Client: The target is a plasmid stabilisation system protein from Lachnospiraceae: MTYNLIITETANNALDEIVYYIINKLKNPLAAIDFLNEVQSKYENVCVNPEMYEYVRDQRLAEKGYRKIPVDNYVIFYLVNDEKKEIEIHDVFYCRENYGRFL

The starting nanobody, numbered sequentially along its chain, is: QVQLQESGGGLVQAGGSLRLSCVASGRSIGKALMVWFRQAPGKERKFVAAIIRGEAVYAESVKGRFTISRDNAKNTVHLQMNSLKPEDTAVYYCHSNDIQYLGSYWGKGTQVTVSS

Consultant: Every structure and binding effect here, however believable, is computed rather than measured.

Client: What does R53Y do to the binder?

Consultant: The modelled interaction gets weaker. Arg53 in CDR2 forms a salt bridge with the target's Glu17 and lies against Tyr20. Tyrosine replaces these contacts with a hydrogen bond to Asp16, and the binder's His95 gains contact with the target's Ile33. A neutral side chain probably serves this acidic patch less well.

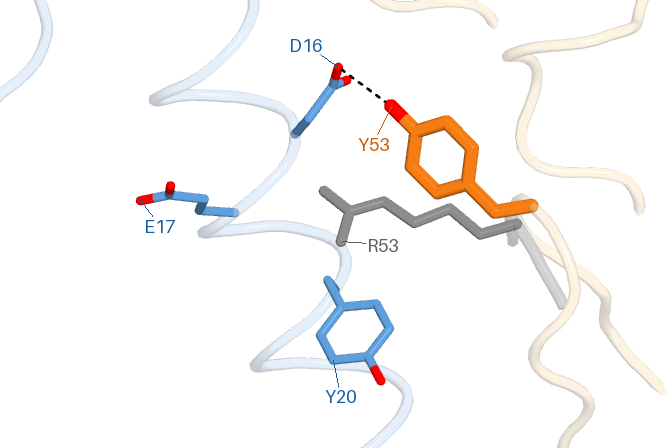
R53Y beside target Asp16, Glu17 and Tyr20, with the old side chain gray, the new one orange and target residues blue. Each close-up shows one of several predicted models, with close polar atoms joined by dashes; the description keeps to bonds found in a majority of the models.

Client: And S104A, in CDR3?

Consultant: The modelled interaction is essentially unchanged, so the starting design remains the incumbent. Ser104 makes a backbone hydrogen bond to the target's Gln40, whereas alanine only grazes Asn37 and Gln40. That bond seems to matter little here.

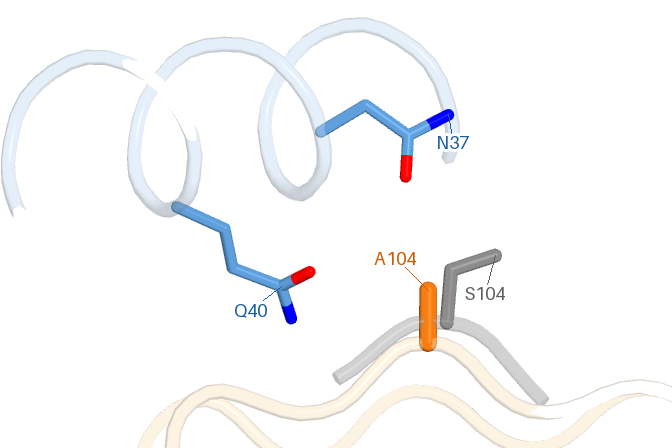
S104A with target Asn37 and Gln40.

Client: What about R53S+L102M?

Consultant: This mutant has a weaker modelled interaction. Serine cannot make Arg53's salt bridge, and methionine replaces a CDR3 leucine resting on the target's Leu5 and Tyr43. No reliable pose emerges, so the new contacts are unknown, and either substitution could be responsible.

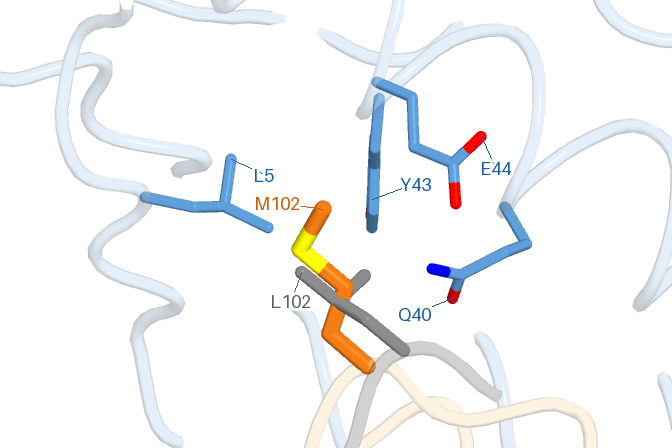
L102M with target Leu5, Gln40, Tyr43 and Glu44.

Client: How does L102E fare?

Consultant: The modelled interaction gets much weaker. Again the pose is uncertain, but a carboxylate is plausibly a poor neighbor for the target's Leu5 and Tyr43, where leucine offers a nonpolar surface.

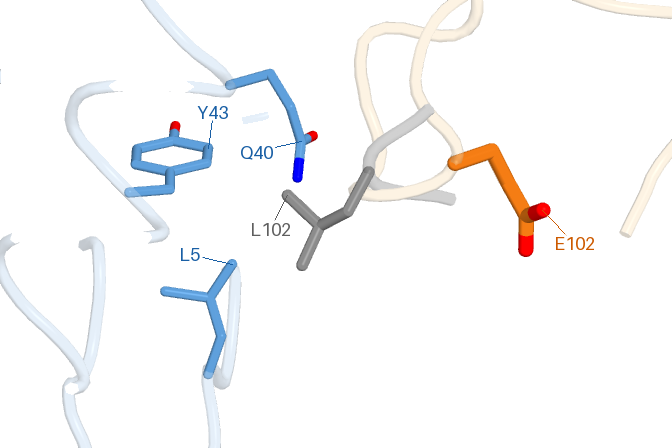
L102E with target Leu5, Gln40 and Tyr43.

Client: What happens with N97D+Q100E, both in CDR3?

Consultant: They weaken the modelled interaction sharply. In the incumbent, Asn97 touches the target's Leu36 and hydrogen-bonds to Asn37, while Gln100 lies against Asn12. The mutant cannot be placed with confidence. Both substitutions keep the shape and add negative charge, so charge is the likely problem, though I cannot say at which position.

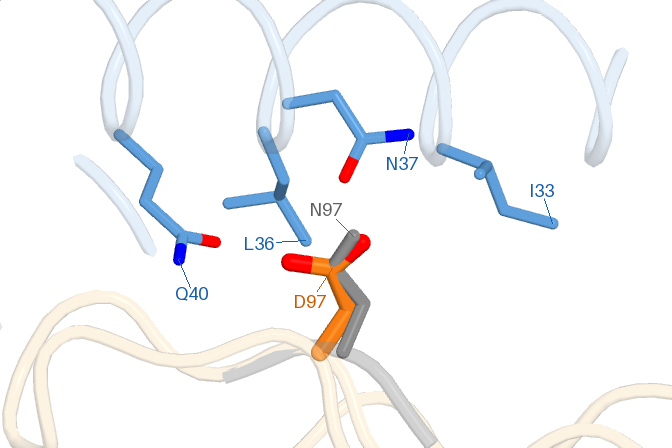
N97D with target Ile33, Leu36, Asn37 and Gln40.

Client: And K31R+A50R?

Consultant: The modelled interaction becomes far weaker. Lys31 in CDR1 only skims the target's Asn13 and Asp16, and Ala50 in CDR2 skims Pro29. A long, charged arginine may not fit in alanine's place, but without a trustworthy pose or separate substitutions, that is a guess.

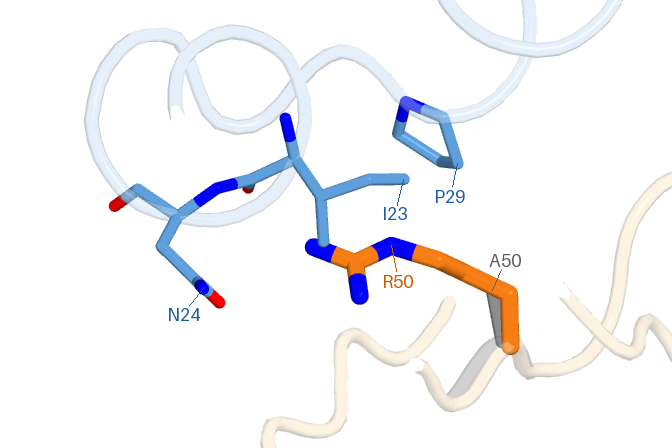
A50R, laid onto the earlier design's pose, with target Ile23, Asn24 and Pro29.

Client: What does N97L do?

Consultant: The modelled interaction gets stronger, and this mutant becomes the incumbent. Leucine gives up the hydrogen bond to the target's Asn37, keeps the contact with Leu36 and adds one with Ile33. Covering that hydrophobic helix face is apparently worth more than the polar bond.

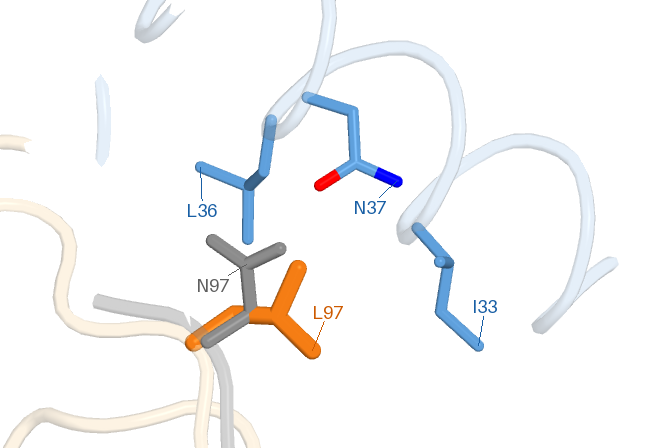
N97L with target Ile33, Leu36 and Asn37.

Client: With Leu97 in place, what about R53V?

Consultant: It leaves the modelled interaction much weaker. In the incumbent, Arg53 forms salt bridges with both Asp16 and Glu17 on the target and rests on Tyr20. Short, uncharged valine holds no steady contact. The binder's Leu33 also loses the target's Ala32, and Ile99 loses Asp16. Together with the tyrosine and serine mutants, this suggests that arginine's reach and charge both matter.

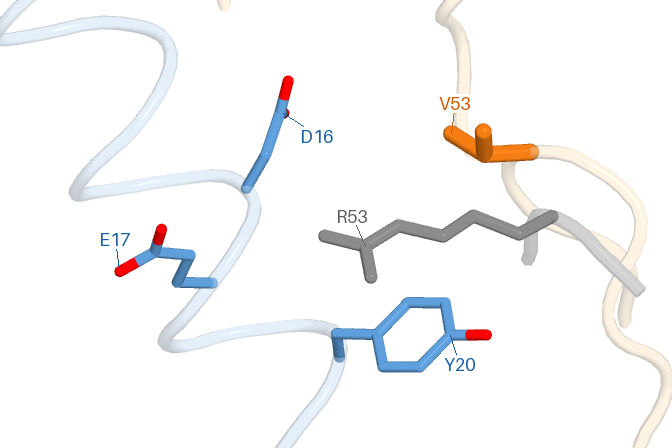
R53V with target Asp16, Glu17 and Tyr20.

Client: How about I52F+L102G?

Consultant: The pair strengthens the modelled interaction and is carried forward. In CDR2, phenylalanine keeps isoleucine's contacts with the target's Val19 and Tyr20 and exchanges Ile23 for Asp16. Gly102 abandons leucine's packing on Leu5, Gln40 and Tyr43, merely brushing Ile7 and Gln40. Elsewhere, the binder's Leu33 gains the target's Ile33, while Ile99 loses Asp16.

Neither substitution can take the credit alone. Still, Leu102 is dispensable in this setting, which suggests that glutamate's earlier cost comes from more than lost packing.

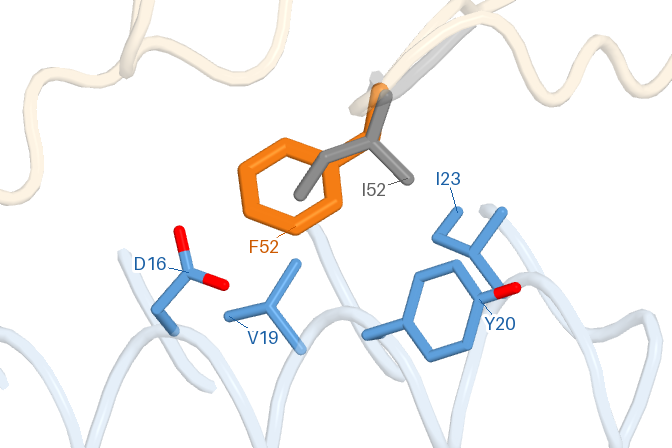
I52F with target Asp16, Val19, Tyr20 and Ile23.

Client: What comes of A32N+G103A?

Consultant: A stronger modelled interaction, making this the incumbent. Binder position 32, in CDR1, has no steady target contact before or after. Ala103 in CDR3 loses glycine's backbone hydrogen bond to the target's Gln40, but Ser104 now bonds to Gln40 through both backbone and side chain, and Ile99 regains Asp16. The loop may settle differently, though which substitution helps is unresolved.

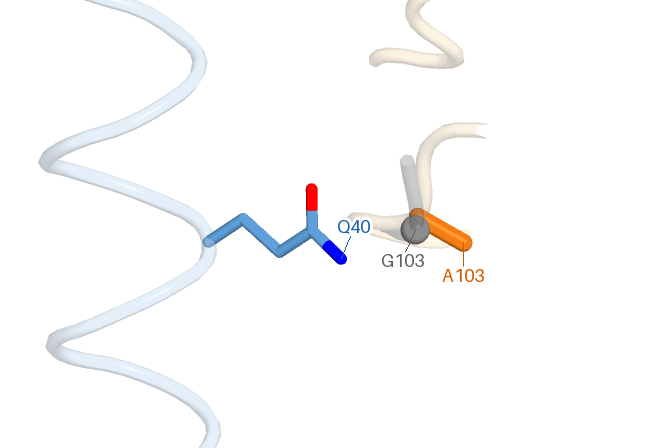
G103A with target Gln40.

Client: And F52Y+S104G?

Consultant: The modelled interaction weakens greatly. Tyr52 keeps the target's Val19 and Tyr20, touches Ile23 and hydrogen-bonds to Asp16. Gly104 retains the backbone bond to Gln40 but loses the side-chain one. These modest changes hardly explain so large a drop. Burying a hydroxyl or loosening CDR3 might contribute.

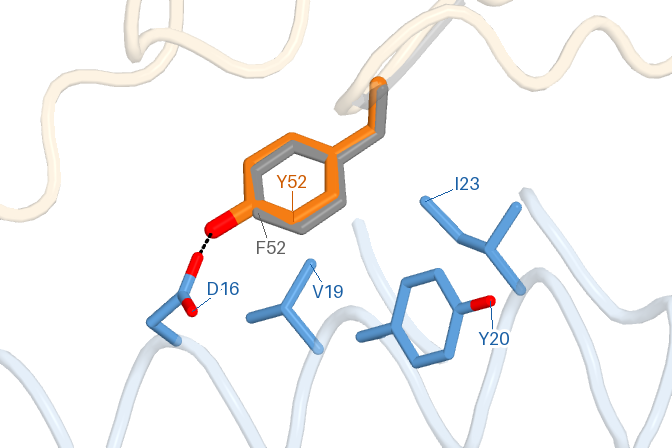
F52Y with target Asp16, Val19, Tyr20 and Ile23.

Client: What does I99Q change?

Consultant: It makes the modelled interaction weaker. Ile99 in CDR3 nestles among the target's Leu15, Asp16, Val19 and Leu36. Glutamine keeps Leu15 and hydrogen-bonds to Asp16, but lets go of Val19 and Leu36. The new bond probably cannot repay the lost hydrophobic packing.

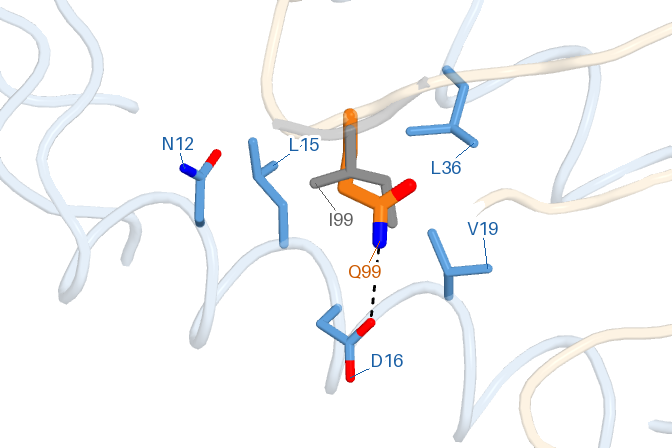
I99Q with target Asn12, Leu15, Asp16, Val19 and Leu36.

Client: And I99Y+Y101A?

Consultant: Here too the modelled interaction gets weaker. Tyr99 contacts the target's Leu15, Asp16 and Leu36 and hydrogen-bonds to Asp16, but misses Val19. Binder position 101 only grazes Leu5 and Ile7 either way. Both replacements for Ile99 lose Val19, hinting that isoleucine's shape fits best, although Y101A may share the cost.

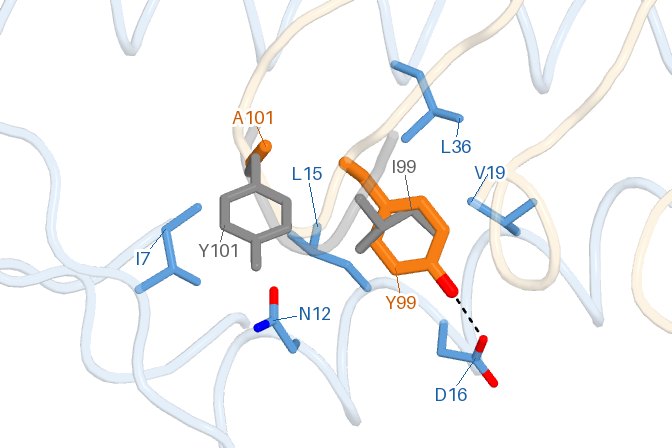
I99Y+Y101A with target Ile7, Asn12, Leu15, Asp16, Val19 and Leu36.

Client: What about A103Q?

Consultant: The modelled interaction holds about level, and the incumbent keeps Ala103. Both side chains make only glancing contact with the target's Gln40, so the extra length seems to find nothing useful.

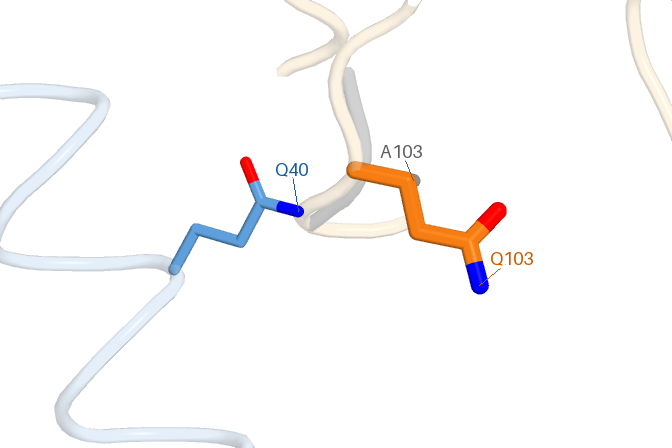
A103Q with target Gln40.

Client: How does G54D+Y101H turn out?

Consultant: The modelled interaction grows stronger, and both substitutions are kept. Position 54 in CDR2 has no steady target contact as either residue, and His101 skims the target's Leu5 and Ile7 as tyrosine does. The new feature is a salt bridge from the binder's Glu55 to the target's Lys27. The benefit may therefore be indirect, and it cannot be assigned to either substitution.

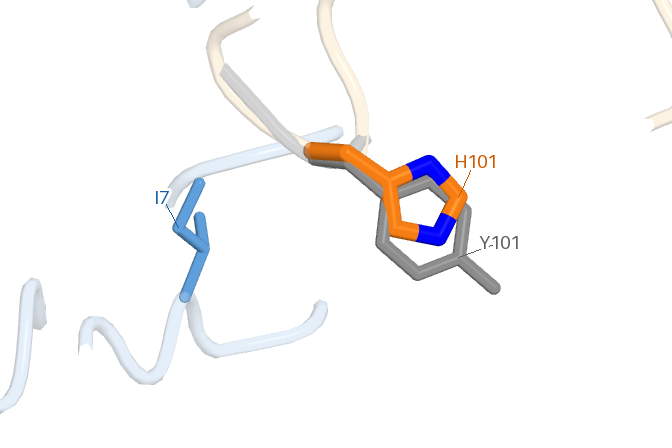
Y101H with target Ile7.

Client: And V57S+A103G?

Consultant: There is no appreciable change in the modelled interaction, so the incumbent stays. Ser57 in CDR2 touches the target's Pro29 as valine does, and Gly103 recovers its backbone bond to Gln40. The binder's Phe47 gains contact with the target's Ile33, and His95 and Leu97 both reach Asn37. However, Glu55 loses Tyr20 and the Lys27 salt bridge, and Ser104 loses its side-chain bond to Gln40. Gains and losses appear to cancel.

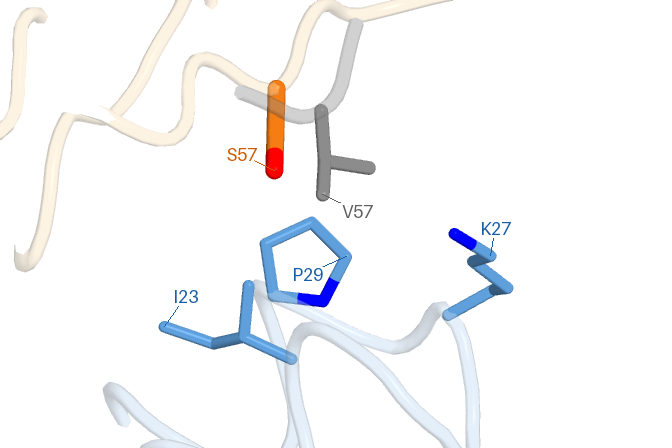
V57S with target Ile23, Lys27 and Pro29.

Client: Which design is best overall?

Consultant: The one carrying A32N+I52F+G54D+N97L+Y101H+L102G+G103A. Its modelled interaction is far stronger than the starting design's, and its interface is confidently predicted.

Its sequence is: QVQLQESGGGLVQAGGSLRLSCVASGRSIGKNLMVWFRQAPGKERKFVAAIFRDEAVYAESVKGRFTISRDNAKNTVHLQMNSLKPEDTAVYYCHSLDIQHGASYWGKGTQVTVSS

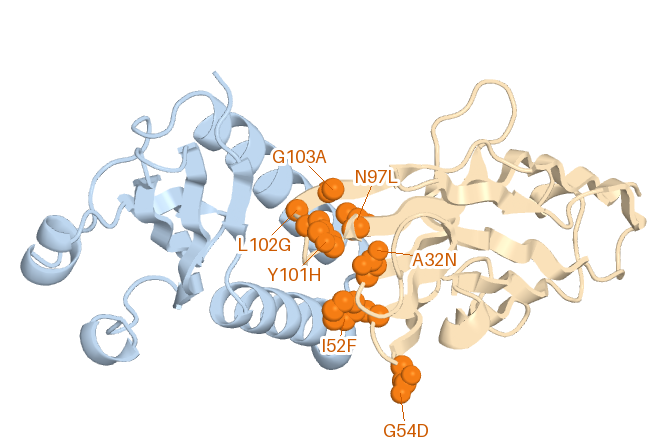
The whole final complex, with the target pale blue, the binder pale orange and side chains that differ from the start as orange spheres.

Client: So what does this target want from a binder?

Consultant: The predictions favor nonpolar side chains over its helical face. The binder's Leu33, Val35, Phe37 and Leu97 gather around the target's Ile33, with Leu33 and Leu97 also covering Leu36. Ile99 fits against Leu15, Val19 and Leu36, Phe52 lies across Val19, Tyr20 and Ile23, and Phe47 and Val57 meet Pro29.

Around that core, they favor complementary charge, above all Arg53 against the target's Asp16 and Glu17. Glu55 pairs with Lys27, Ser104 hydrogen-bonds to Gln40 and Gln100 rests on Asn12, though their individual value is less clear. Binder positions 102 and 103 can be small.

They disfavor removing Arg53, placing glutamate at 102, or trading Ile99's packing for a hydrogen bond. N97D+Q100E, K31R+A50R and F52Y+S104G are also best avoided, although the evidence applies only to those pairs. Wherever the target offers a hydrophobic surface, the predictions tend to favor covering it snugly over adding a polar bond.